Researcher: The target is a toxin from Gammaproteobacteria, possibly a single domain of it: MSEYRLSEAAEQDLRDMYEFGFREFGELQADQFYNKLFDRIELMIDSPMLGKAADEIYPGLRRFEFTPYVVFYQIKDYGIYVLRLLRQSQIVKARHFETSLESDS

The starting binder is a nanobody, numbered sequentially along its chain: EVQLVESGGGQVETGGSLRLSCQASGSTSSIYFMAWFRQRPGKEREFVATIAWRTGDATYGSSVKGRFTISRDNAKSTVYLQMNSLKPEDTAVYYCYAGLKRGQSWGQGTQVTVSS

Predicted starting complex, target first:
Amino acid sequence: MSEYRLSEAAEQDLRDMYEFGFREFGELQADQFYNKLFDRIELMIDSPMLGKAADEIYPGLRRFEFTPYVVFYQIKDYGIYVLRLLRQSQIVKARHFETSLESDS
Amino acid sequence: EVQLVESGGGQVETGGSLRLSCQASGSTSSIYFMAWFRQRPGKEREFVATIAWRTGDATYGSSVKGRFTISRDNAKSTVYLQMNSLKPEDTAVYYCYAGLKRGQSWGQGTQVTVSS
């Protein structure tokens, strides 16, 4: 396991996260937060069981906290597949993830 | 490691148009999205437009919506900003930004000056 991939929805969540942080806290804070996210993702690639199971939301789903966000992912043979980055205050439902599933190929 | 180089800045009259380009080089397969920001004289850097690299979906800051268009050419690893109906308030240094699989990159900026 040595890589990660983002769903289209997670890519959009990432754009939204950076834009929001930039607007609300400025460039320095937004850049630092963005870099810290990827440091945490590197840890999760190496140790994907460090997150929590979230099967009650969607089968096979896992999550880790990255305040004020929660990162939702699945373990894959190549590493991890990140489905969404959602704010901790959001009500999370299965349909948040149904369009983010990685296509079988 | 992605390097960004902006071009296309310059002087233009009010109501005129300019097209900015930002060419990415290096590990360009790692780009998730690109964006333009600007810094007007005496102001903080502000959001102008962003585009999803995979899909081409674009969003805009409220002050430029309807006048500016962001687009990309994945084959050339280039993002563009078409700026129409320019106003003196659009005078700024325009910066290219890339959100990457591992980190981010900023360009060094290109000056746009809109004369009255």

Modeller: All the structures and outcomes here are computed predictions about the interface, not measurements.

Researcher: The first trial is L100F in the binder's CDR3, where Leu100 hydrogen-bonds through its backbone to the target's Tyr34. Is it predicted to improve on the starting design?

Modeller: No, it is roughly equal, so Leu100 stays. Phenylalanine keeps the bond to Tyr34. Since that bond uses the backbone, another bulky hydrophobic side chain can probably serve equally well.

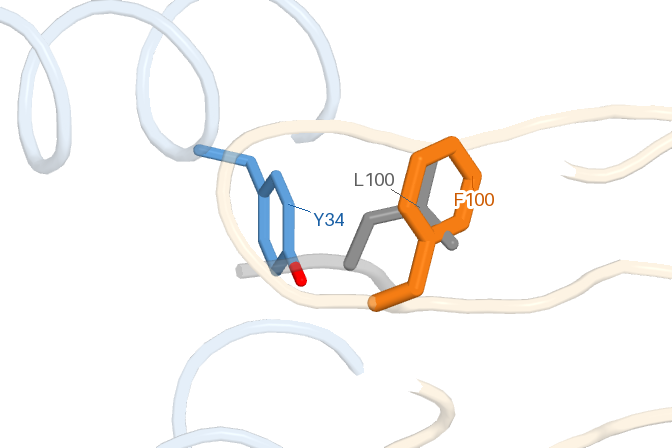
Close-up of L100F with the target's Tyr34, showing the old side chain in gray, the new one in orange and target residues in blue. The close-ups each come from a single predicted structure, whose polar contacts are dashed; the text goes by what most predictions agree on, which may be fewer bonds.

Researcher: Next door, the binder's Gly99 only grazes the target's Tyr34. Does the G99L variant hold on more tightly?

Modeller: Seemingly yes, in the prediction, and it becomes the running best. Leu99 packs against the target's Leu14 and Tyr34, taking over contacts from the binder's Phe33. It likely fills a hydrophobic space that glycine leaves open. The binder's Thr50 and Thr59 also gain hydrogen bonds to the target's Glu19.

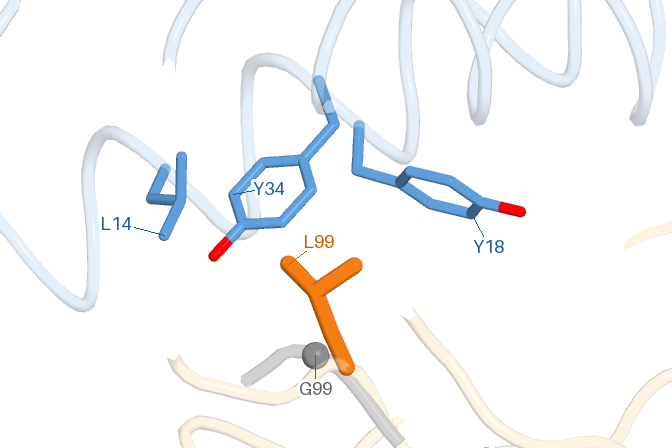
Close-up of G99L with the target's Leu14, Tyr18 and Tyr34.

Researcher: Gln104, in CDR3, rests against the target's Asp31. Does Q104P favour or disfavour binding?

Modeller: It is predicted to disfavour binding strongly. Proline still touches Asp31, but the binder's Tyr97 loses its hydrogen bond to that residue. Proline restricts the backbone and cannot donate a hydrogen bond, so it may distort this end of the loop.

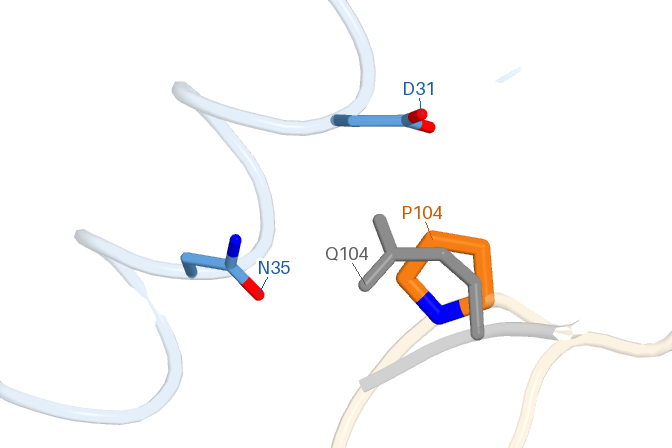
Close-up of Q104P with the target's Asp31 and Asn35.

Researcher: In CDR2, Asp57 has a backbone hydrogen bond to the target's Arg15 in the running best. Does D57S enhance binding?

Modeller: Yes, it enhances predicted binding and is carried forward alongside G99L. Ser57 keeps the backbone bond and adds a side-chain hydrogen bond to Arg15. Aspartate forms a salt bridge there in the starting design but no longer does after G99L, so a small, well-placed hydroxyl may be more useful than the charge.

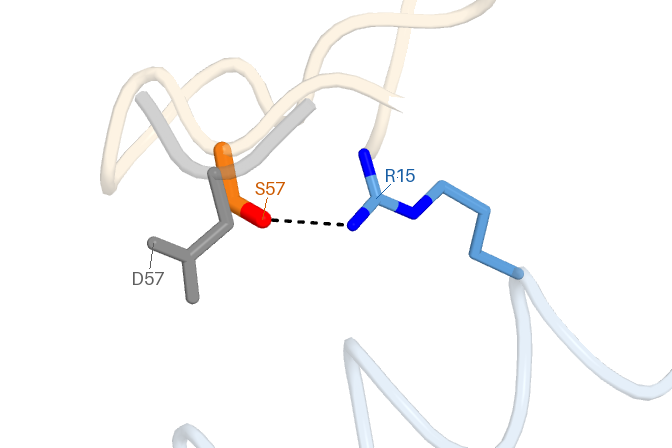
Close-up of D57S with the target's Arg15.

Researcher: With Ser57 present, the binder's Gln104 touches the target's Asp31 and also hydrogen-bonds to its Asn35. Is Q104P a predicted improvement on this background?

Modeller: No, it is a large step backward. Proline keeps the Asp31 contact, but the Asn35 bond goes, and the binder's Tyr97 again lets go of Asp31. Its Lys101 and Arg102 lose contacts too, which suggests a disturbance spreading along CDR3.

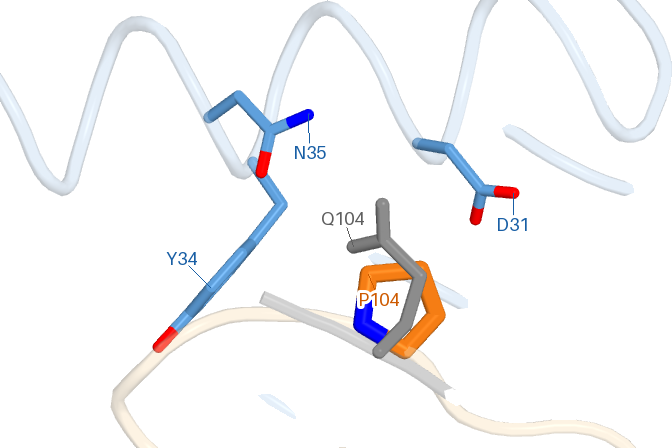
Close-up of Q104P with the target's Asp31, Tyr34 and Asn35.

Researcher: The binder's Leu99 lies against the target's Leu14 and Tyr34. Does L99K grip more tightly?

Modeller: Seemingly not; its predicted grip loosens greatly. Lysine still touches Tyr34 and forms a salt bridge with the target's Asp31, but it leaves Leu14. The bridge probably cannot repay the cost of putting a charge in a hydrophobic space.

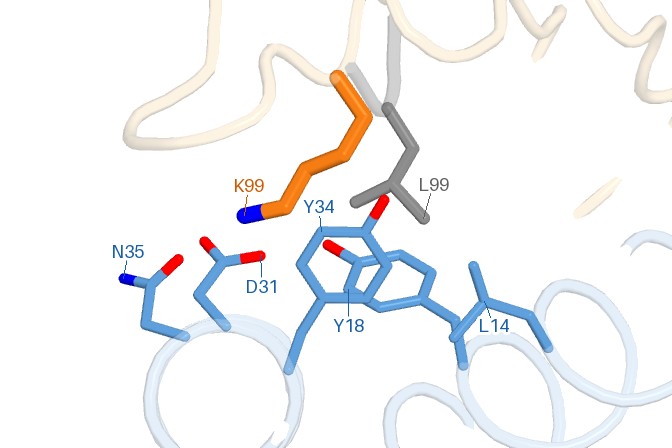
Close-up of L99K with the target's Leu14, Tyr18, Asp31, Tyr34 and Asn35.

Researcher: Q104R replaces the binder's glutamine that meets the target's Asp31 and Asn35. Does it favour or disfavour binding?

Modeller: The prediction is that it strongly disfavours binding. Arg104 forms salt bridges with the target's Glu27 and Asp31, but the Asn35 bond disappears, as does the bridge from the binder's Arg45 to Glu27. The new arginine may be displacing an existing partner.

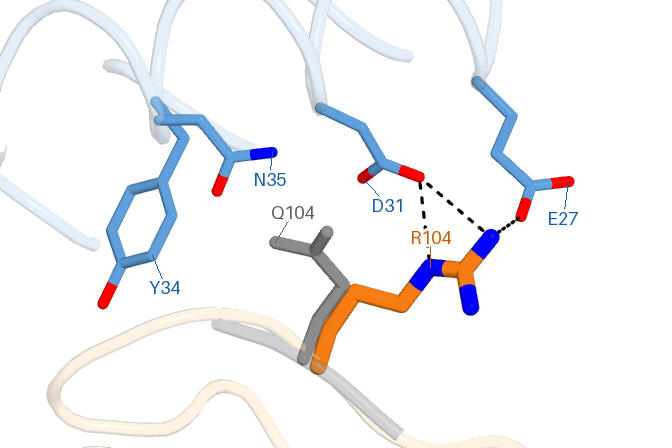
Close-up of Q104R with the target's Glu27, Asp31, Tyr34 and Asn35.

Researcher: Phe33, in CDR1, packs against the target's Arg15 and Tyr18. Does F33L enhance binding?

Modeller: No, it sharply reduces predicted binding. Leucine reaches Arg15 but misses Tyr18, and several contacts elsewhere fall away. Phenylalanine's flat ring probably spans the two target residues in a way that a shorter, branched side chain cannot.

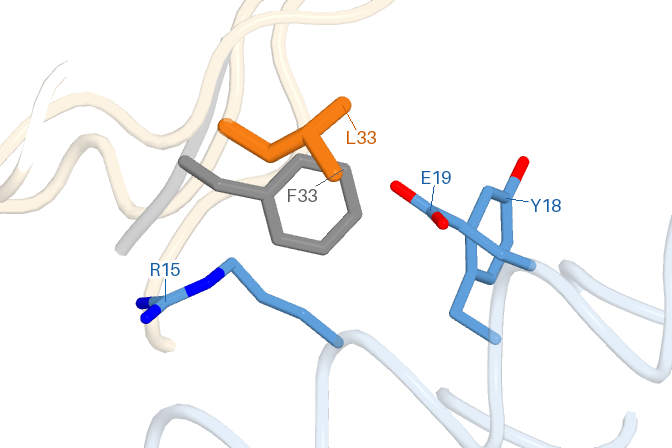
Close-up of F33L with the target's Arg15, Tyr18 and Glu19.

Researcher: Back at the binder's Leu100, with its backbone bond to the target's Tyr34, is L100N predicted to improve on the running best?

Modeller: No, it is a major step backward. Asparagine loses that bond and only brushes the target's Phe38. The binder's Tyr97 also loses its hydrogen bonds to the target's Tyr18 and Asp31. As phenylalanine is tolerated here, hydrophobic bulk may help hold the loop in shape.

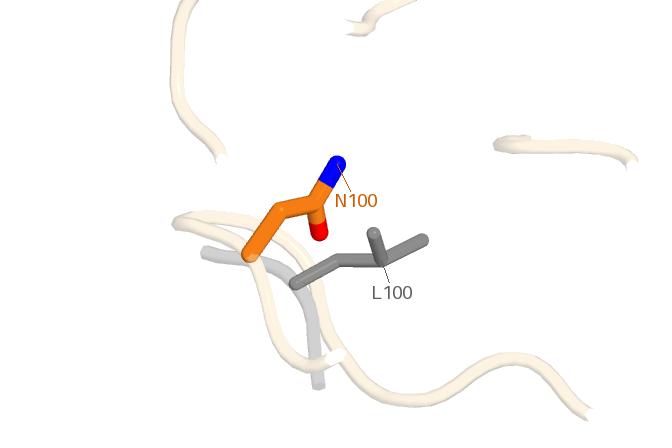
Close-up of L100N, with no target residue near enough to be drawn.

Researcher: Thr55, in CDR2, touches the target's Glu8. Does the T55R variant hold on more tightly?

Modeller: Seemingly not; its modelled grip loosens. Arginine keeps the contact and adds a salt bridge with Glu8, so the contacts do not explain the decline.

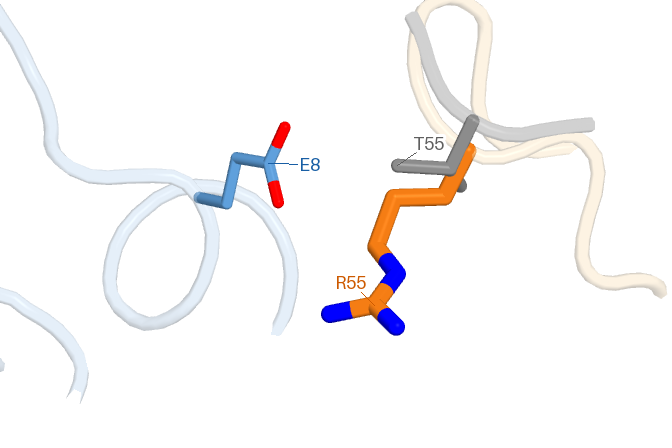
Close-up of T55R with the target's Glu8.

Researcher: Q104D puts aspartate in place of the binder's glutamine contacting the target's Asp31 and Asn35. Which way does it move binding?

Modeller: It strongly disfavours binding in the prediction. Asp104 sets a negative charge near Asp31, the Asn35 bond is lost, and the binder's Tyr97 no longer bonds to Asp31. Repulsion is a likely contributor. With proline and arginine also faring badly, the site seems to suit a neutral, flexible amide.

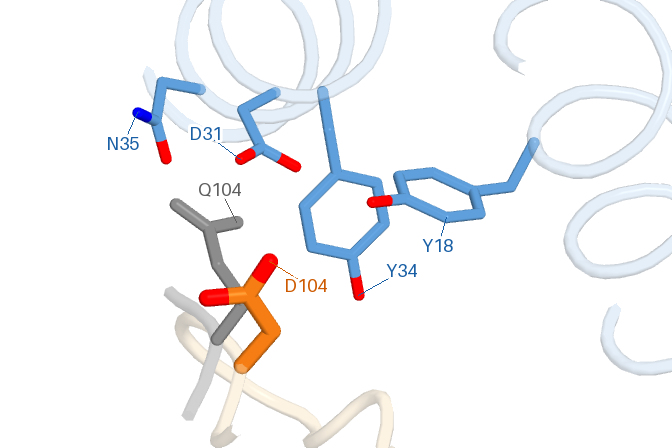
Close-up of Q104D with the target's Tyr18, Asp31, Tyr34 and Asn35.

Researcher: L99A shortens the binder's side chain that packs against the target's Leu14 and Tyr34. Does it enhance binding?

Modeller: No, it reduces predicted binding. Alanine touches Tyr34 but falls short of Leu14. Taken with glycine and lysine, this suggests that the position needs both reach and a nonpolar tip.

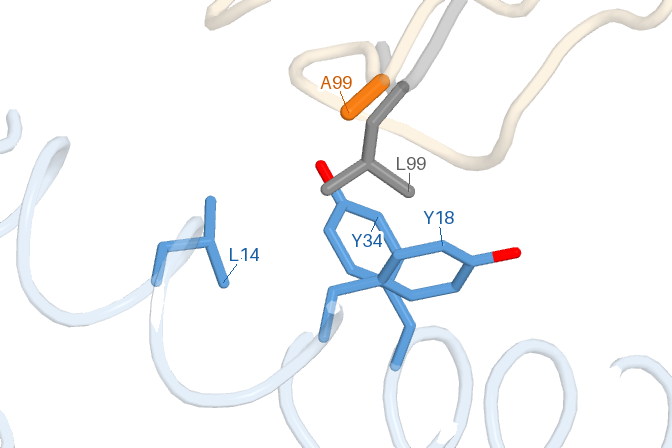
Close-up of L99A with the target's Leu14, Tyr18 and Tyr34.

Researcher: Gly103, in CDR3, makes only glancing contact with the target's Tyr34 and Asn35. Is G103A a predicted improvement on the running best?

Modeller: No, it is a large step backward. Alanine just skims Tyr34, while hydrogen bonds from the binder's Thr50 to the target's Glu19 and from Tyr97 to the target's Asp31 disappear. Its own contacts explain little; the loop may need a backbone shape that glycine adopts more easily.

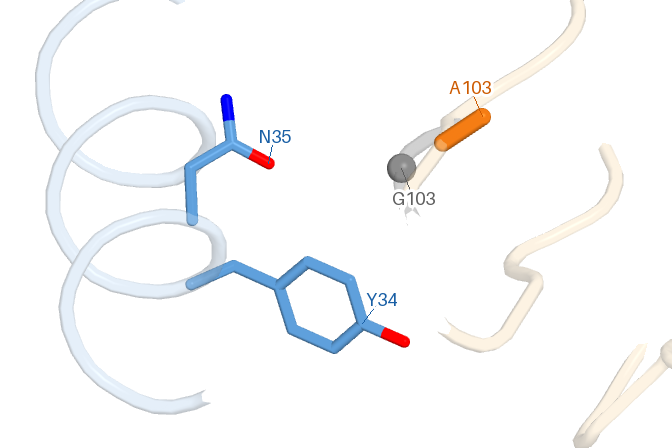
Close-up of G103A with the target's Tyr34 and Asn35.

Researcher: The binder's Ser57 bonds to the target's Arg15 through both backbone and side chain. Does S57R grip more tightly?

Modeller: Seemingly not; the predicted grip loosens. The backbone bond survives, but the hydroxyl's bond is gone and a positive charge now sits near Arg15. Both changes probably count against it.

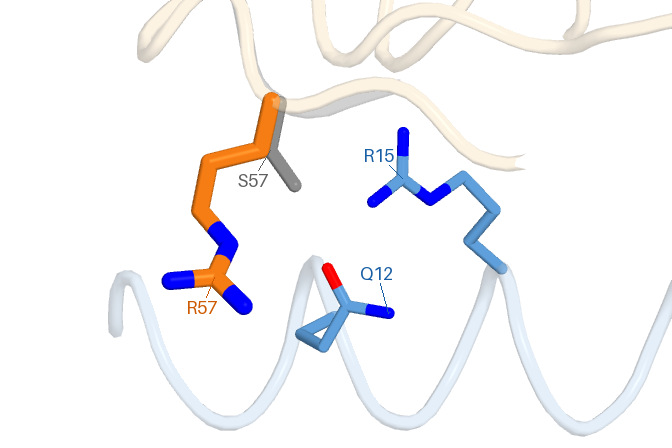
Close-up of S57R with the target's Gln12 and Arg15.

Researcher: Arg102, in CDR3, leans on the target's Phe38. Does R102G favour or disfavour binding?

Modeller: It is predicted to do neither, so Arg102 stays. Glycine has only faint contact with the target's Tyr4, Tyr34 and Phe38, and the binder's Lys101 loses backbone bonds. The arginine side chain apparently contributes little overall.

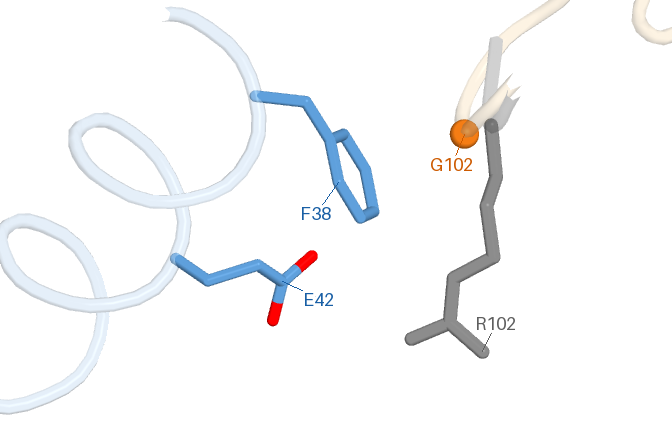
Close-up of R102G with the target's Phe38 and Glu42.

Researcher: Tyr32, in CDR1, hydrogen-bonds to the target's Tyr4 and packs against its Leu6, Glu11 and Leu14. Does Y32F enhance binding?

Modeller: No, it greatly reduces predicted binding. Phenylalanine touches all four residues but cannot form the hydrogen bond. Only the hydroxyl is removed, so that group appears important, perhaps for positioning the ring.

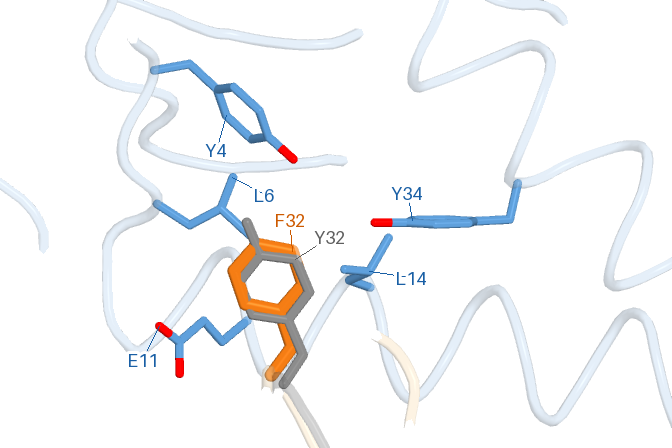
Close-up of Y32F with the target's Tyr4, Leu6, Glu11, Leu14 and Tyr34.

Researcher: Ala52, in CDR2, scarcely reaches the target's Arg15. Is A52L predicted to improve on the running best?

Modeller: Yes, it is an improvement and becomes the running best. Leucine packs against the target's Gln12 and Arg15, and the binder's Thr50 now packs against Arg15 too. Those polar target residues have hydrocarbon stems, which leucine can probably cover better than alanine.

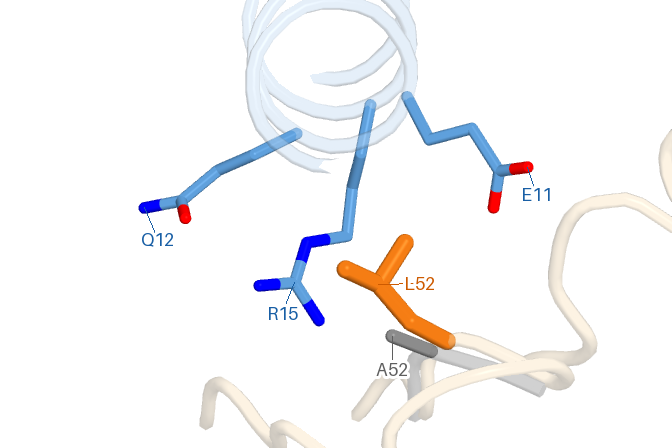
Close-up of A52L with the target's Glu11, Gln12 and Arg15.

Researcher: F33W enlarges the binder's ring that lies against the target's Arg15 and Tyr18. Does this variant hold on more tightly?

Modeller: Seemingly not; its predicted grip loosens. Tryptophan keeps both contacts, but the binder's Leu99 loses the contact it has with Tyr18 in the running best. The larger ring may crowd its neighbour. Since leucine also does worse, phenylalanine looks the best fit of the three.

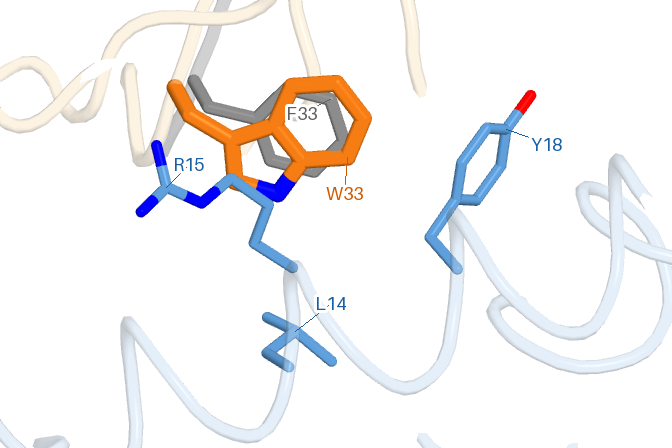
Close-up of F33W with the target's Leu14, Arg15 and Tyr18.

Researcher: Which design is best overall?

Modeller: A52L/D57S/G99L, which is predicted to bind far better than the starting design and has a confidently modelled interface. Its sequence is: EVQLVESGGGQVETGGSLRLSCQASGSTSSIYFMAWFRQRPGKEREFVATILWRTGSATYGSSVKGRFTISRDNAKSTVYLQMNSLKPEDTAVYYCYALLKRGQSWGQGTQVTVSS

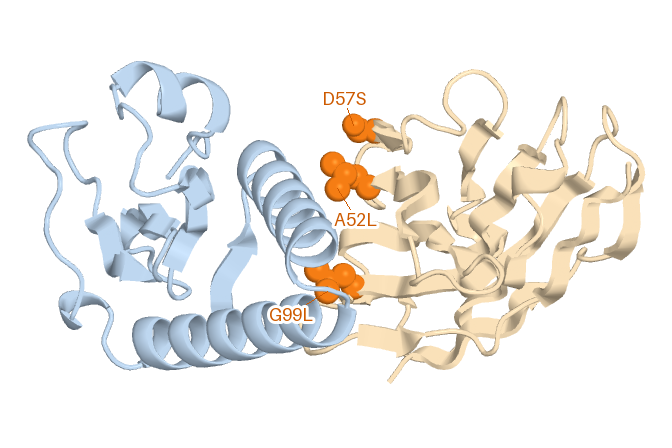
The whole final complex, with the target in pale blue, the binder in pale orange and side chains that differ from the start as orange spheres.

Researcher: What does this target want from a binder?

Modeller: The predictions favour close packing on its helices. On the binder, that means leucine at 99 against the target's Leu14, Tyr18 and Tyr34, phenylalanine at 33 across Arg15 and Tyr18, and leucine at 52 against Gln12 and Arg15. Tyrosine is preferred at 32, although its bond to the target's Tyr4 is absent from the final model.

Around that core, they favour serine at 57 for the target's Arg15, glutamine at 104 beside its Asp31, glycine at 103 and a bulky hydrophobic residue at 100, while 102 tolerates glycine. The binder's Tyr97 bond to the target's Asp31 and Arg45 bridge to its Glu27 look worth preserving, since many poorer variants lose one of them.

The predictions weigh against proline at 104, shrinking 99, resizing 33 and placing like charges near the target's Arg15 or Asp31. Even new salt bridges from 55, 99 or 104 come with weaker predicted binding, so a side chain's fit seems to matter more here than an added charge pair.